Engineer: The target is the phosphate ABC transporter substrate-binding protein from Pseudoalteromonas xiamenensis.

Target sequence: MLLSMSPAVSAEVAVIVHPSNNVALDKAEIERIFLGKSKAFSSGETAIPTNLAAGAATRSEFEDKVLGRTSAQVNAYWAKLVFTGKGTKPKELDSDGQVTEFVAGNVGAIAYVAASSVTGNVKVVATF

Starting nanobody, numbered sequentially along its chain: EVQLVESGGGLVQAGGSLRLSCVASGIIFSSTILAWYRQPPGNERDWVATITSRGTSYADSVKGRFTVSRDNAKNTLYLQMNSLEPEDTATYYCWDTKRQIWGQGTLVTVSS

Predicted structure:
């Protein structure tokens, strides 16, 4: 059993949107947007879901906690949709900083970052 | 049972300051992202500020005037409001982003 004095690391994932976006979102609605099942917020505004790059720890946490799927299952889901022409994968960005910047600059953006990485002019709508 | 209770609202003249508090029962603030929202009379709730374990963020309309903080020992979230303007008149709510629960609100009225 490891008893080192490691700092506690929050596994929390924060879902962020542009500050002008006044929608309330629950887990099910976030899931529908990130799986391409909903293309707009309840307000009618077009939703632009954004992923971190494959292999990011925060992405795996989001997939597990929000989508209820392993990364392999998410990959298979999208491969099927893309192959059958029924969907387009969300764009990918390489860091929490890039994600935060994109969300702050794009009114329809919805994304996730590690909770500890929330900075700048973005609104947190849920934490998982 | 989890409840959030805001306090510290009241009537203040423009240019004045207020400090709002939000106390939780049944949850521990130190491990969650907390936010302040406000609802001006006859309008929708607007986001004001967010606090995480490592940082804060603010709506453009309050940057430089409002400061969000928390005291984990007292399980209390604060909003320090300086240089208040009549446009800051609203009911202020704290929000637990993980549990998605609201407090009951505290009214701030800023007179000219």
């Amino acid at each position: 059993m490891l008893l080192s004095m490691s700092p506690a690391v929050s596994a929390e994932v924060a879902v962020i949107v542009h500050p002008s976006n006044n929608v309330a979102l629950d887990k099910a609605e976030i899931e529908r947007i990130f799986l391409g099942k909903s293309k707009a917020f309840s307000s009618g505004e077009t939703a632009i879901p954004t992923n971190l790059a494959a292999g990011a720890a925060t992405r795996s946490e989001f997939e597990d906690k929000v989508l209820g799927r392993t990364s392999a299952q998410v990959n298979a889901y999208w491969a099927k949709l893309v192959f059958t022409g029924k969907g387009t994968k969300p764009k990918e960005l390489d860091s929490d900083g890039q994600v935060t910047e994109f969300v702050a600059g794009n009114v329809g953006a919805i994304a996730y970052v590690a909770a500890s990485s929330v900075t700048g002019n973005v609104k947190v709508v849920a934490t998982f | 049972e989890v409840q959030l209770v805001e306090s510290g609202g009241g009537l203040v003249q423009a240019g004045g300051s207020l400090r709002l508090s939000c106390v939780a029962s049944g949850i521990i603030f130190s491990s969650t992202i907390l936010a302040w929202y406000r609802q001006p009379p006859g309008n929708e709730r607007d986001w004001v500020a967010t606090i995480t374990s490592r940082g804060t963020s603010y709506a453009d309309s309050v940057k430089g005037r409002f400061t969000v903080s928390r005291d984990n020992a007292k399980n209390t979230l604060y909003l320090q409001m300086n240089s208040l303007e009549p446009e800051d008149t609203a009911t202020y709510y704290c929000w637990d982003t993980k549990r998605q629960i609201w407090g009951q609100g505290t009214l701030v009225t800023v007179s000219s």

Analyst: Every structure here, and every gain, loss or tie, is computed rather than measured.

Engineer: What does T50Q/Q100M do to the nanobody?

Analyst: It ranks higher and becomes the baseline. In CDR2, T50 rested against target V124, whereas the longer glutamine hydrogen-bonds to the backbone of V122 and V124. In CDR3, methionine trades bonds to the target's L25 and V125 backbone for packing against D26, A126 and F128. The pose also shifts, and neither substitution can be credited alone.

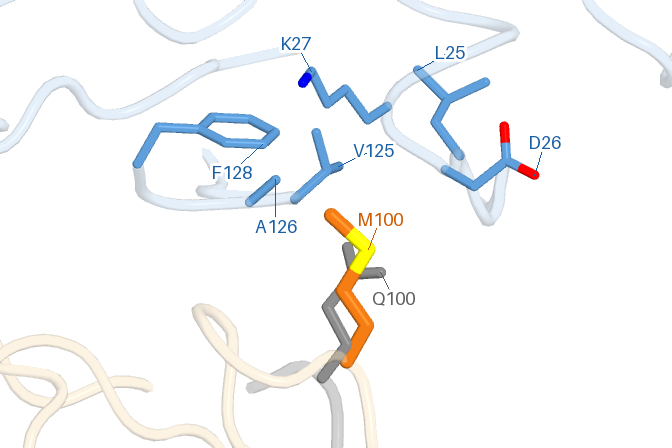
Q100M near target L25, D26, A126 and F128, with the old side chain gray, the new orange and target residues blue. Each close-up shows one of several predicted models, with close polar atoms joined by dashes; a bond that most other predictions lack is treated as absent in the text.

Engineer: And S53E/R54G/S57T/M100Q?

Analyst: It ranks about the same, so the baseline stays. Glycine gives up R54's contacts with target S116 and S117, Q100 keeps only target F128, and E53 finds no steady partner. T57 adds a hydrogen bond to the target's G120 backbone, so gains and losses may cancel.

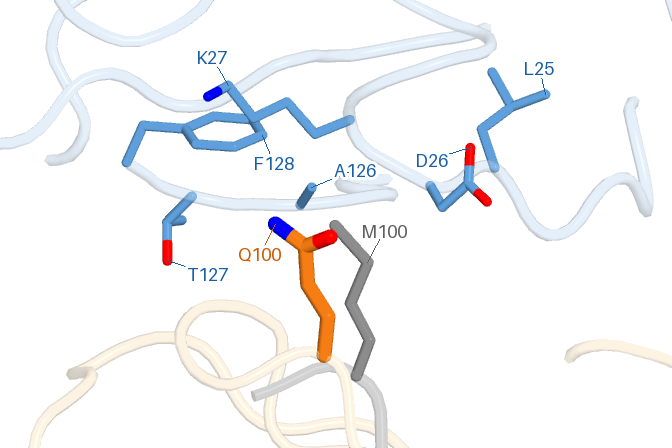
M100Q near target D26, A126 and F128.

Engineer: What about S57R alone?

Analyst: It ranks far lower. S57 in CDR2 lies against target G120, and with arginine no reliable complex is predicted. The long, charged side chain may not fit beside that loop.

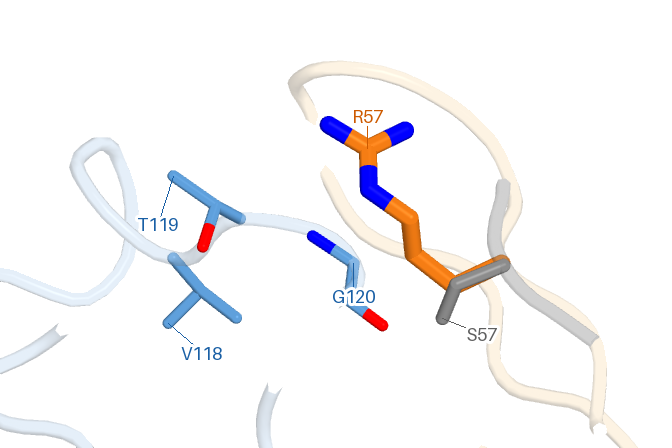
S57R near target V118, T119 and G120.

Engineer: How does T52I fare?

Analyst: The modelled interaction is essentially unchanged, and threonine stays. Isoleucine keeps this CDR2 position's contact with target V118 and adds T119, while binder R54 loses its packing against target S116. The extra hydrophobic surface brings no evident benefit.

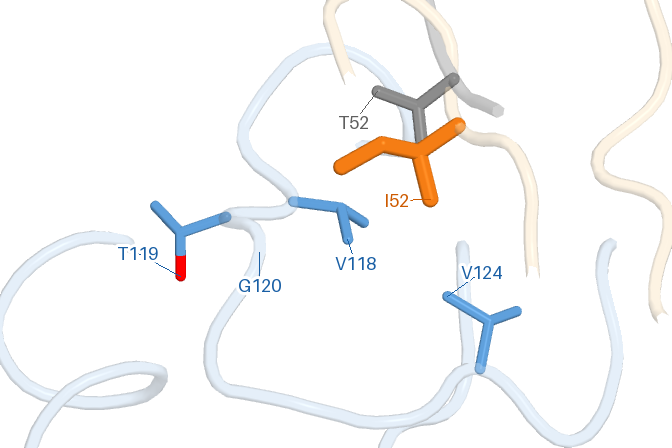
T52I near target V118 and T119.

Engineer: What happens with T97N?

Analyst: It is expected to be a much weaker binder. T97 in CDR3 sits against target V124 and A126 and hydrogen-bonds to T127 through both backbone and side chain. With asparagine the binder cannot be placed confidently, suggesting that the amide fits poorly so close to the target's strand.

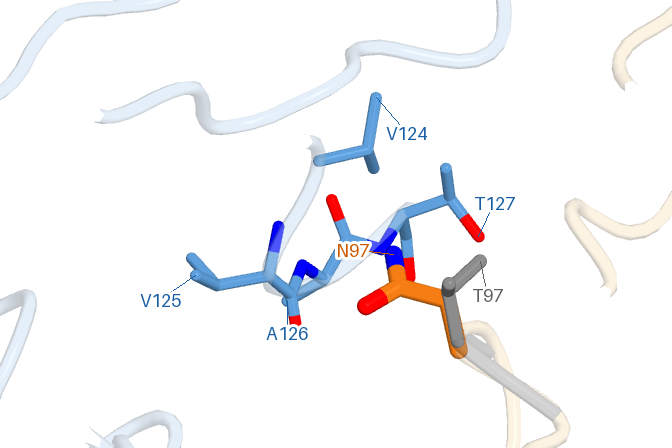
T97N, laid onto the earlier design's pose, near target V124, A126 and T127.

Engineer: And S30M/S31Y/Q50L/K98R?

Analyst: That is far inferior by the score, with no dependable pose. Leucine cannot make Q50's side-chain hydrogen bonds, and arginine reshapes the partner in the salt bridge to target E12. The CDR1 serines had no steady contacts. Any of these substitutions could contribute.

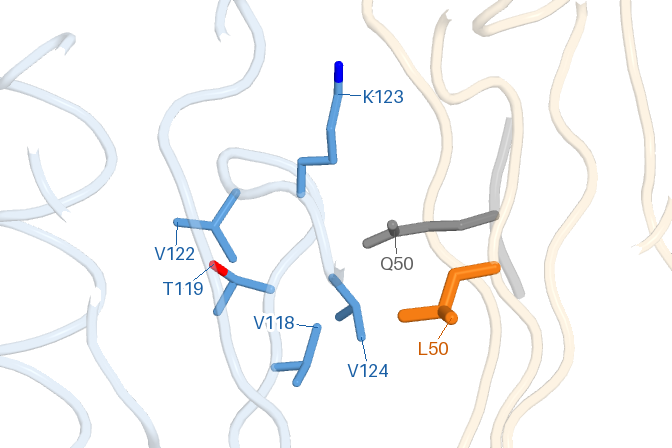
Q50L near target V122, K123 and V124.

Engineer: What does G55N do?

Analyst: The modelled interaction gets stronger, making this the baseline. Glycine had no stable contact, while asparagine reaches from CDR2 to hydrogen-bond with the target's V118 backbone. An amide suits exposed backbone because it can both donate and accept. Binder framework residues D46 and W47 also gain bonds to target N22.

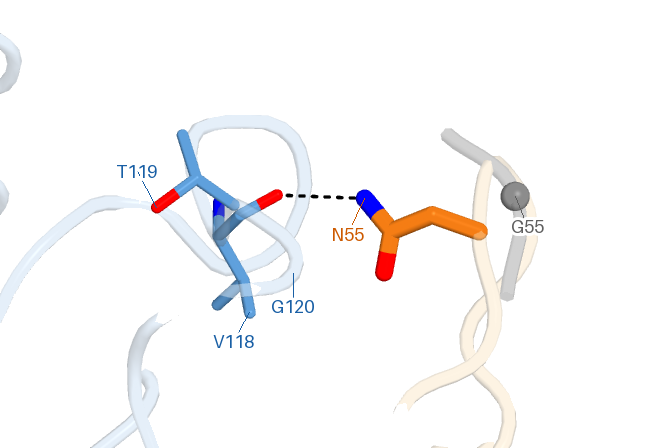
G55N near target V118, T119 and G120.

Engineer: How about I33L/W95H/T97N/K98R?

Analyst: It ranks far lower. The original residues touch target V124 through T127, plus E12, and the variant has no trustworthy placement. T97N was already damaging alone and could be enough, but the others are not cleared.

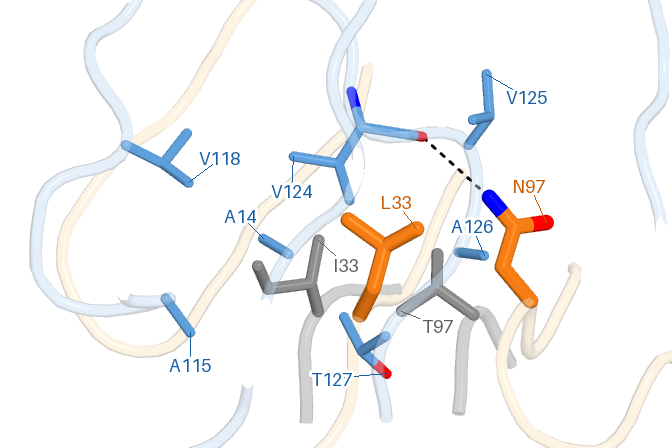
T97N and I33L near target V124, A126 and T127.

Engineer: And I33H by itself?

Analyst: A much weaker binder is predicted. I33 in CDR1 rests on target V124, and histidine touches A115, V118 and T127 as well. Those added contacts may mean that a polar ring is crowded into a largely hydrophobic spot.

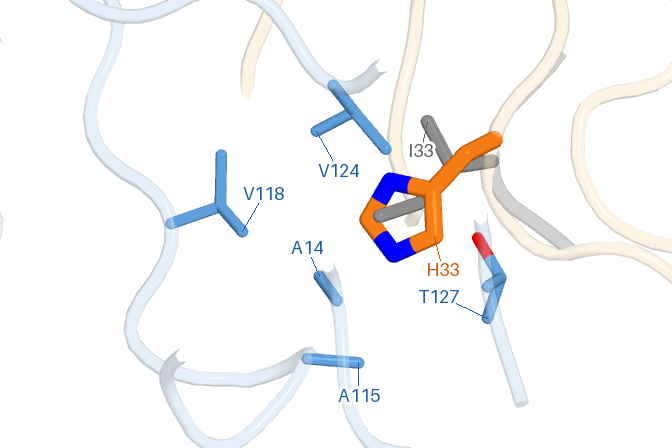
I33H near target A115, V118, V124 and T127.

Engineer: What comes of S57N?

Analyst: It ranks lower. Asparagine stays against target G120 and adds hydrogen bonds to the G120 and V122 backbone, but binder K98 loses its packing on target T127. Accommodating the amide may cost more than its bonds return.

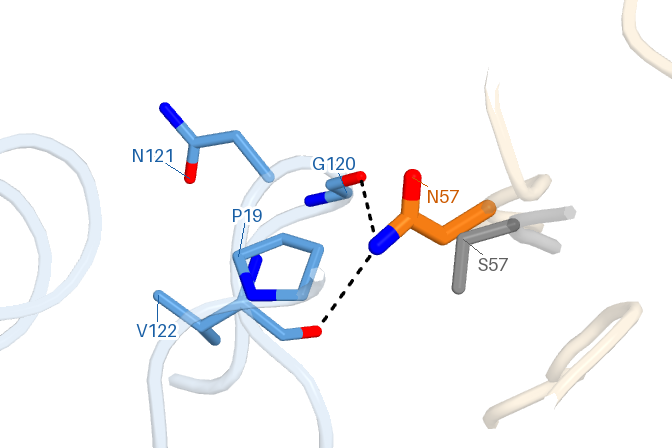
S57N near target G120 and V122.

Engineer: What about S31K/I33L/N55P/W95F?

Analyst: It is far inferior by the score, and no convincing complex emerges. Proline removes the amide that bonds to target V118 and constrains CDR2, while the other substitutions alter residues near target E12, V124 and V125. Their effects cannot be separated.

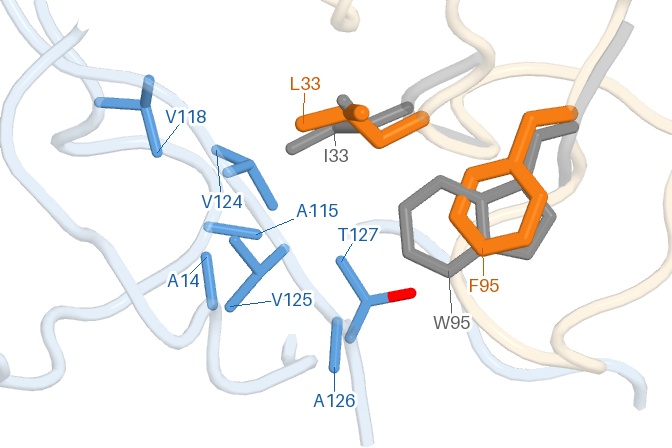
I33L and W95F near target V124 and V125.

Engineer: And S31G/S57A/T97S/M100L?

Analyst: This variant ranks higher and is carried forward whole. Serine preserves T97's hydrogen bonds to target T127 and its contact with A126, though not V124. L100 lies against target A126, where methionine had been touching F128. A57 still meets target G120, and G31 only grazes target E12. No single substitution can claim the gain.

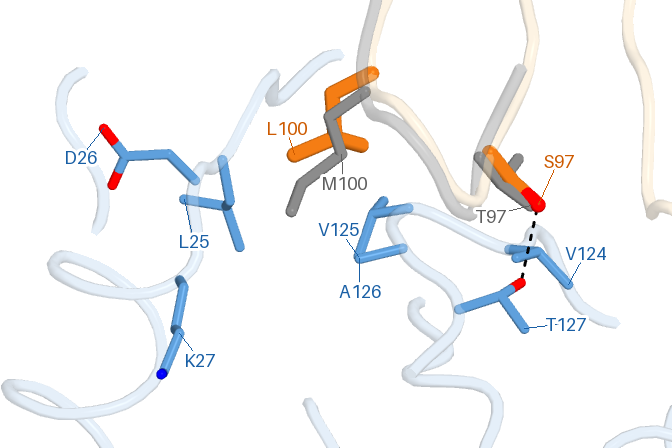
T97S and M100L near target D26, A126 and T127.

Engineer: What does K98P do?

Analyst: The modelled interaction gets much weaker, and the pose becomes uncertain. Proline cannot form lysine's salt bridge with target E12, and it may also distort the backbone beside binder S97, which pairs with target T127.

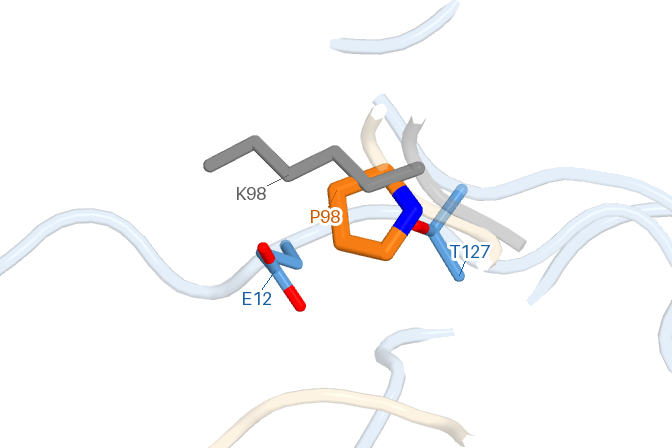
K98P near target E12 and T127.

Engineer: How does A57L compare?

Analyst: It is inferior by the score. Leucine exchanges alanine's contact with target G120 for P19, N121 and V122. Together with arginine and asparagine, this suggests that the position prefers a small residue, even when a larger one reaches more partners.

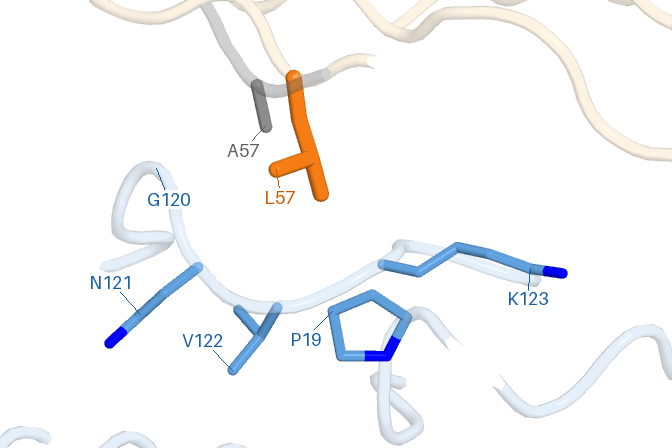
A57L near target P19, G120, N121 and V122.

Engineer: And Y58G?

Analyst: It is expected to be a stronger binder and becomes the baseline. Neither residue at this CDR2 position touches the target steadily, and binder Q50 and N55 lose packing against target V124 and T119, respectively. The contacts do not explain the gain.

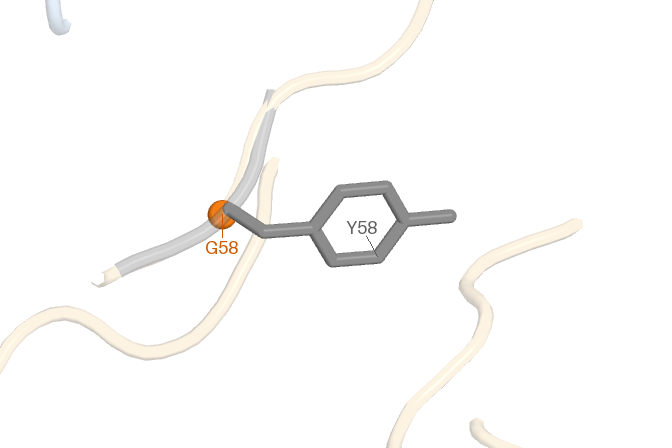
Y58G, with no target residue close enough to be drawn.

Engineer: What about L100I?

Analyst: It ranks far lower. Leucine meets target D26 and A126, while isoleucine keeps only A126, and binder W95 loses target V124. Branching closer to the backbone may spoil the fit of CDR3 despite the similar size and hydrophobicity.

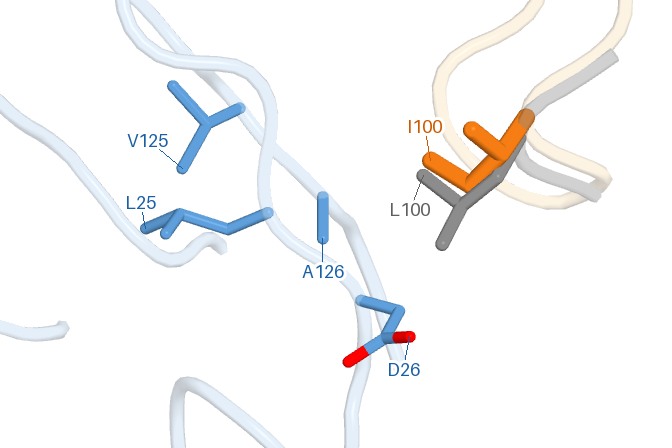
L100I near target D26 and A126.

Engineer: What happens with S97A?

Analyst: The modelled interaction weakens. Alanine retains the backbone pairing with target T127 but loses the side-chain hydrogen bond and the contact with A126. Binder L100 also slips off target D26. The hydroxyl therefore seems useful.

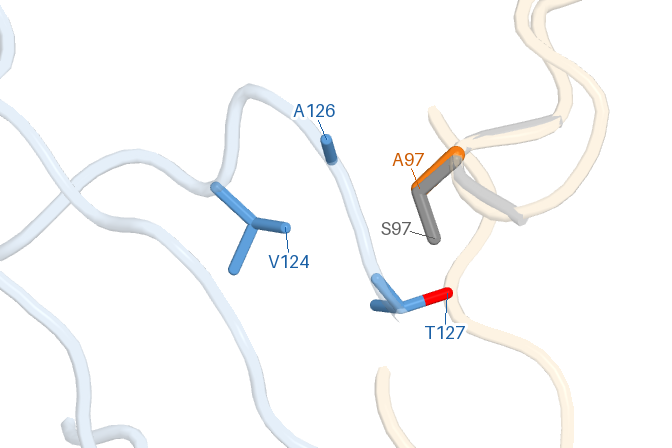
S97A near target V124, A126 and T127.

Engineer: And G31Y/I33V?

Analyst: It ranks lower. Tyrosine, like glycine, only brushes target E12, and valine still meets target V124, but binder L100 loses target D26. The shorter valine may fill its space less well, though its effect is not isolated.

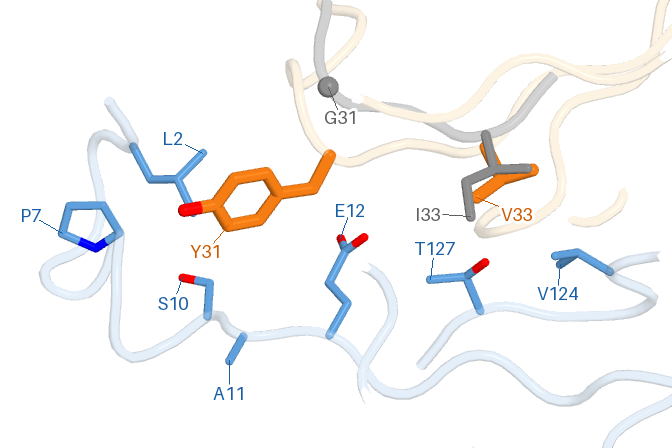
I33V and G31Y near target E12, V124 and T127.

Engineer: Which design is best overall?

Analyst: The one carrying S31G/T50Q/G55N/S57A/Y58G/T97S/Q100L. It ranks far higher than the start, and its interface is predicted with confidence.

Final sequence: EVQLVESGGGLVQAGGSLRLSCVASGIIFSGTILAWYRQPPGNERDWVAQITSRNTAGADSVKGRFTVSRDNAKNTLYLQMNSLEPEDTATYYCWDSKRLIWGQGTLVTVSS

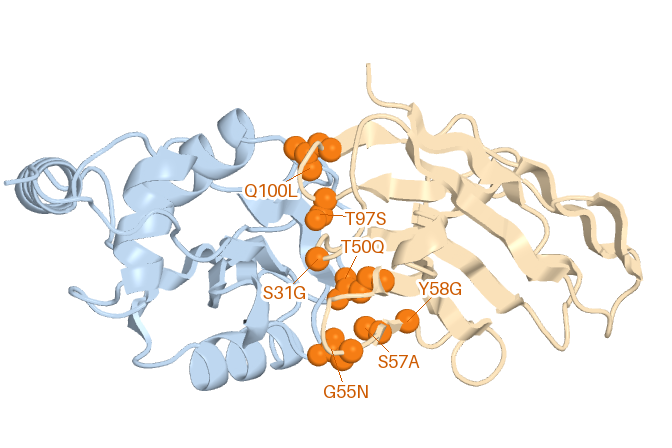
The whole final complex, target pale blue and binder pale orange, with side chains that differ from the start as orange spheres.

Engineer: What does this target want from a binder?

Analyst: The predictions favor hydrogen bonds to its exposed backbone between S116 and T127, supported by closely fitted packing. In CDR2, that means amides at 50 and 55, bonding to target V122, V124 and V118, and a small residue at 57 beside target G120. In CDR3, they favor a small hydroxyl side chain at 97 against target T127, lysine at 98 for target E12, and leucine at 100 over target D26 and A126. Binder I33 and W95 give hydrophobic cover to target V124, while framework residues 45 to 47 meet target P19, N22 and K123.

They disfavor larger side chains at binder position 57, histidine at 33, asparagine or alanine at 97, proline at 98 and isoleucine at 100. At 33 and 57 especially, a side chain that fits appears preferable to one that simply touches more of the target.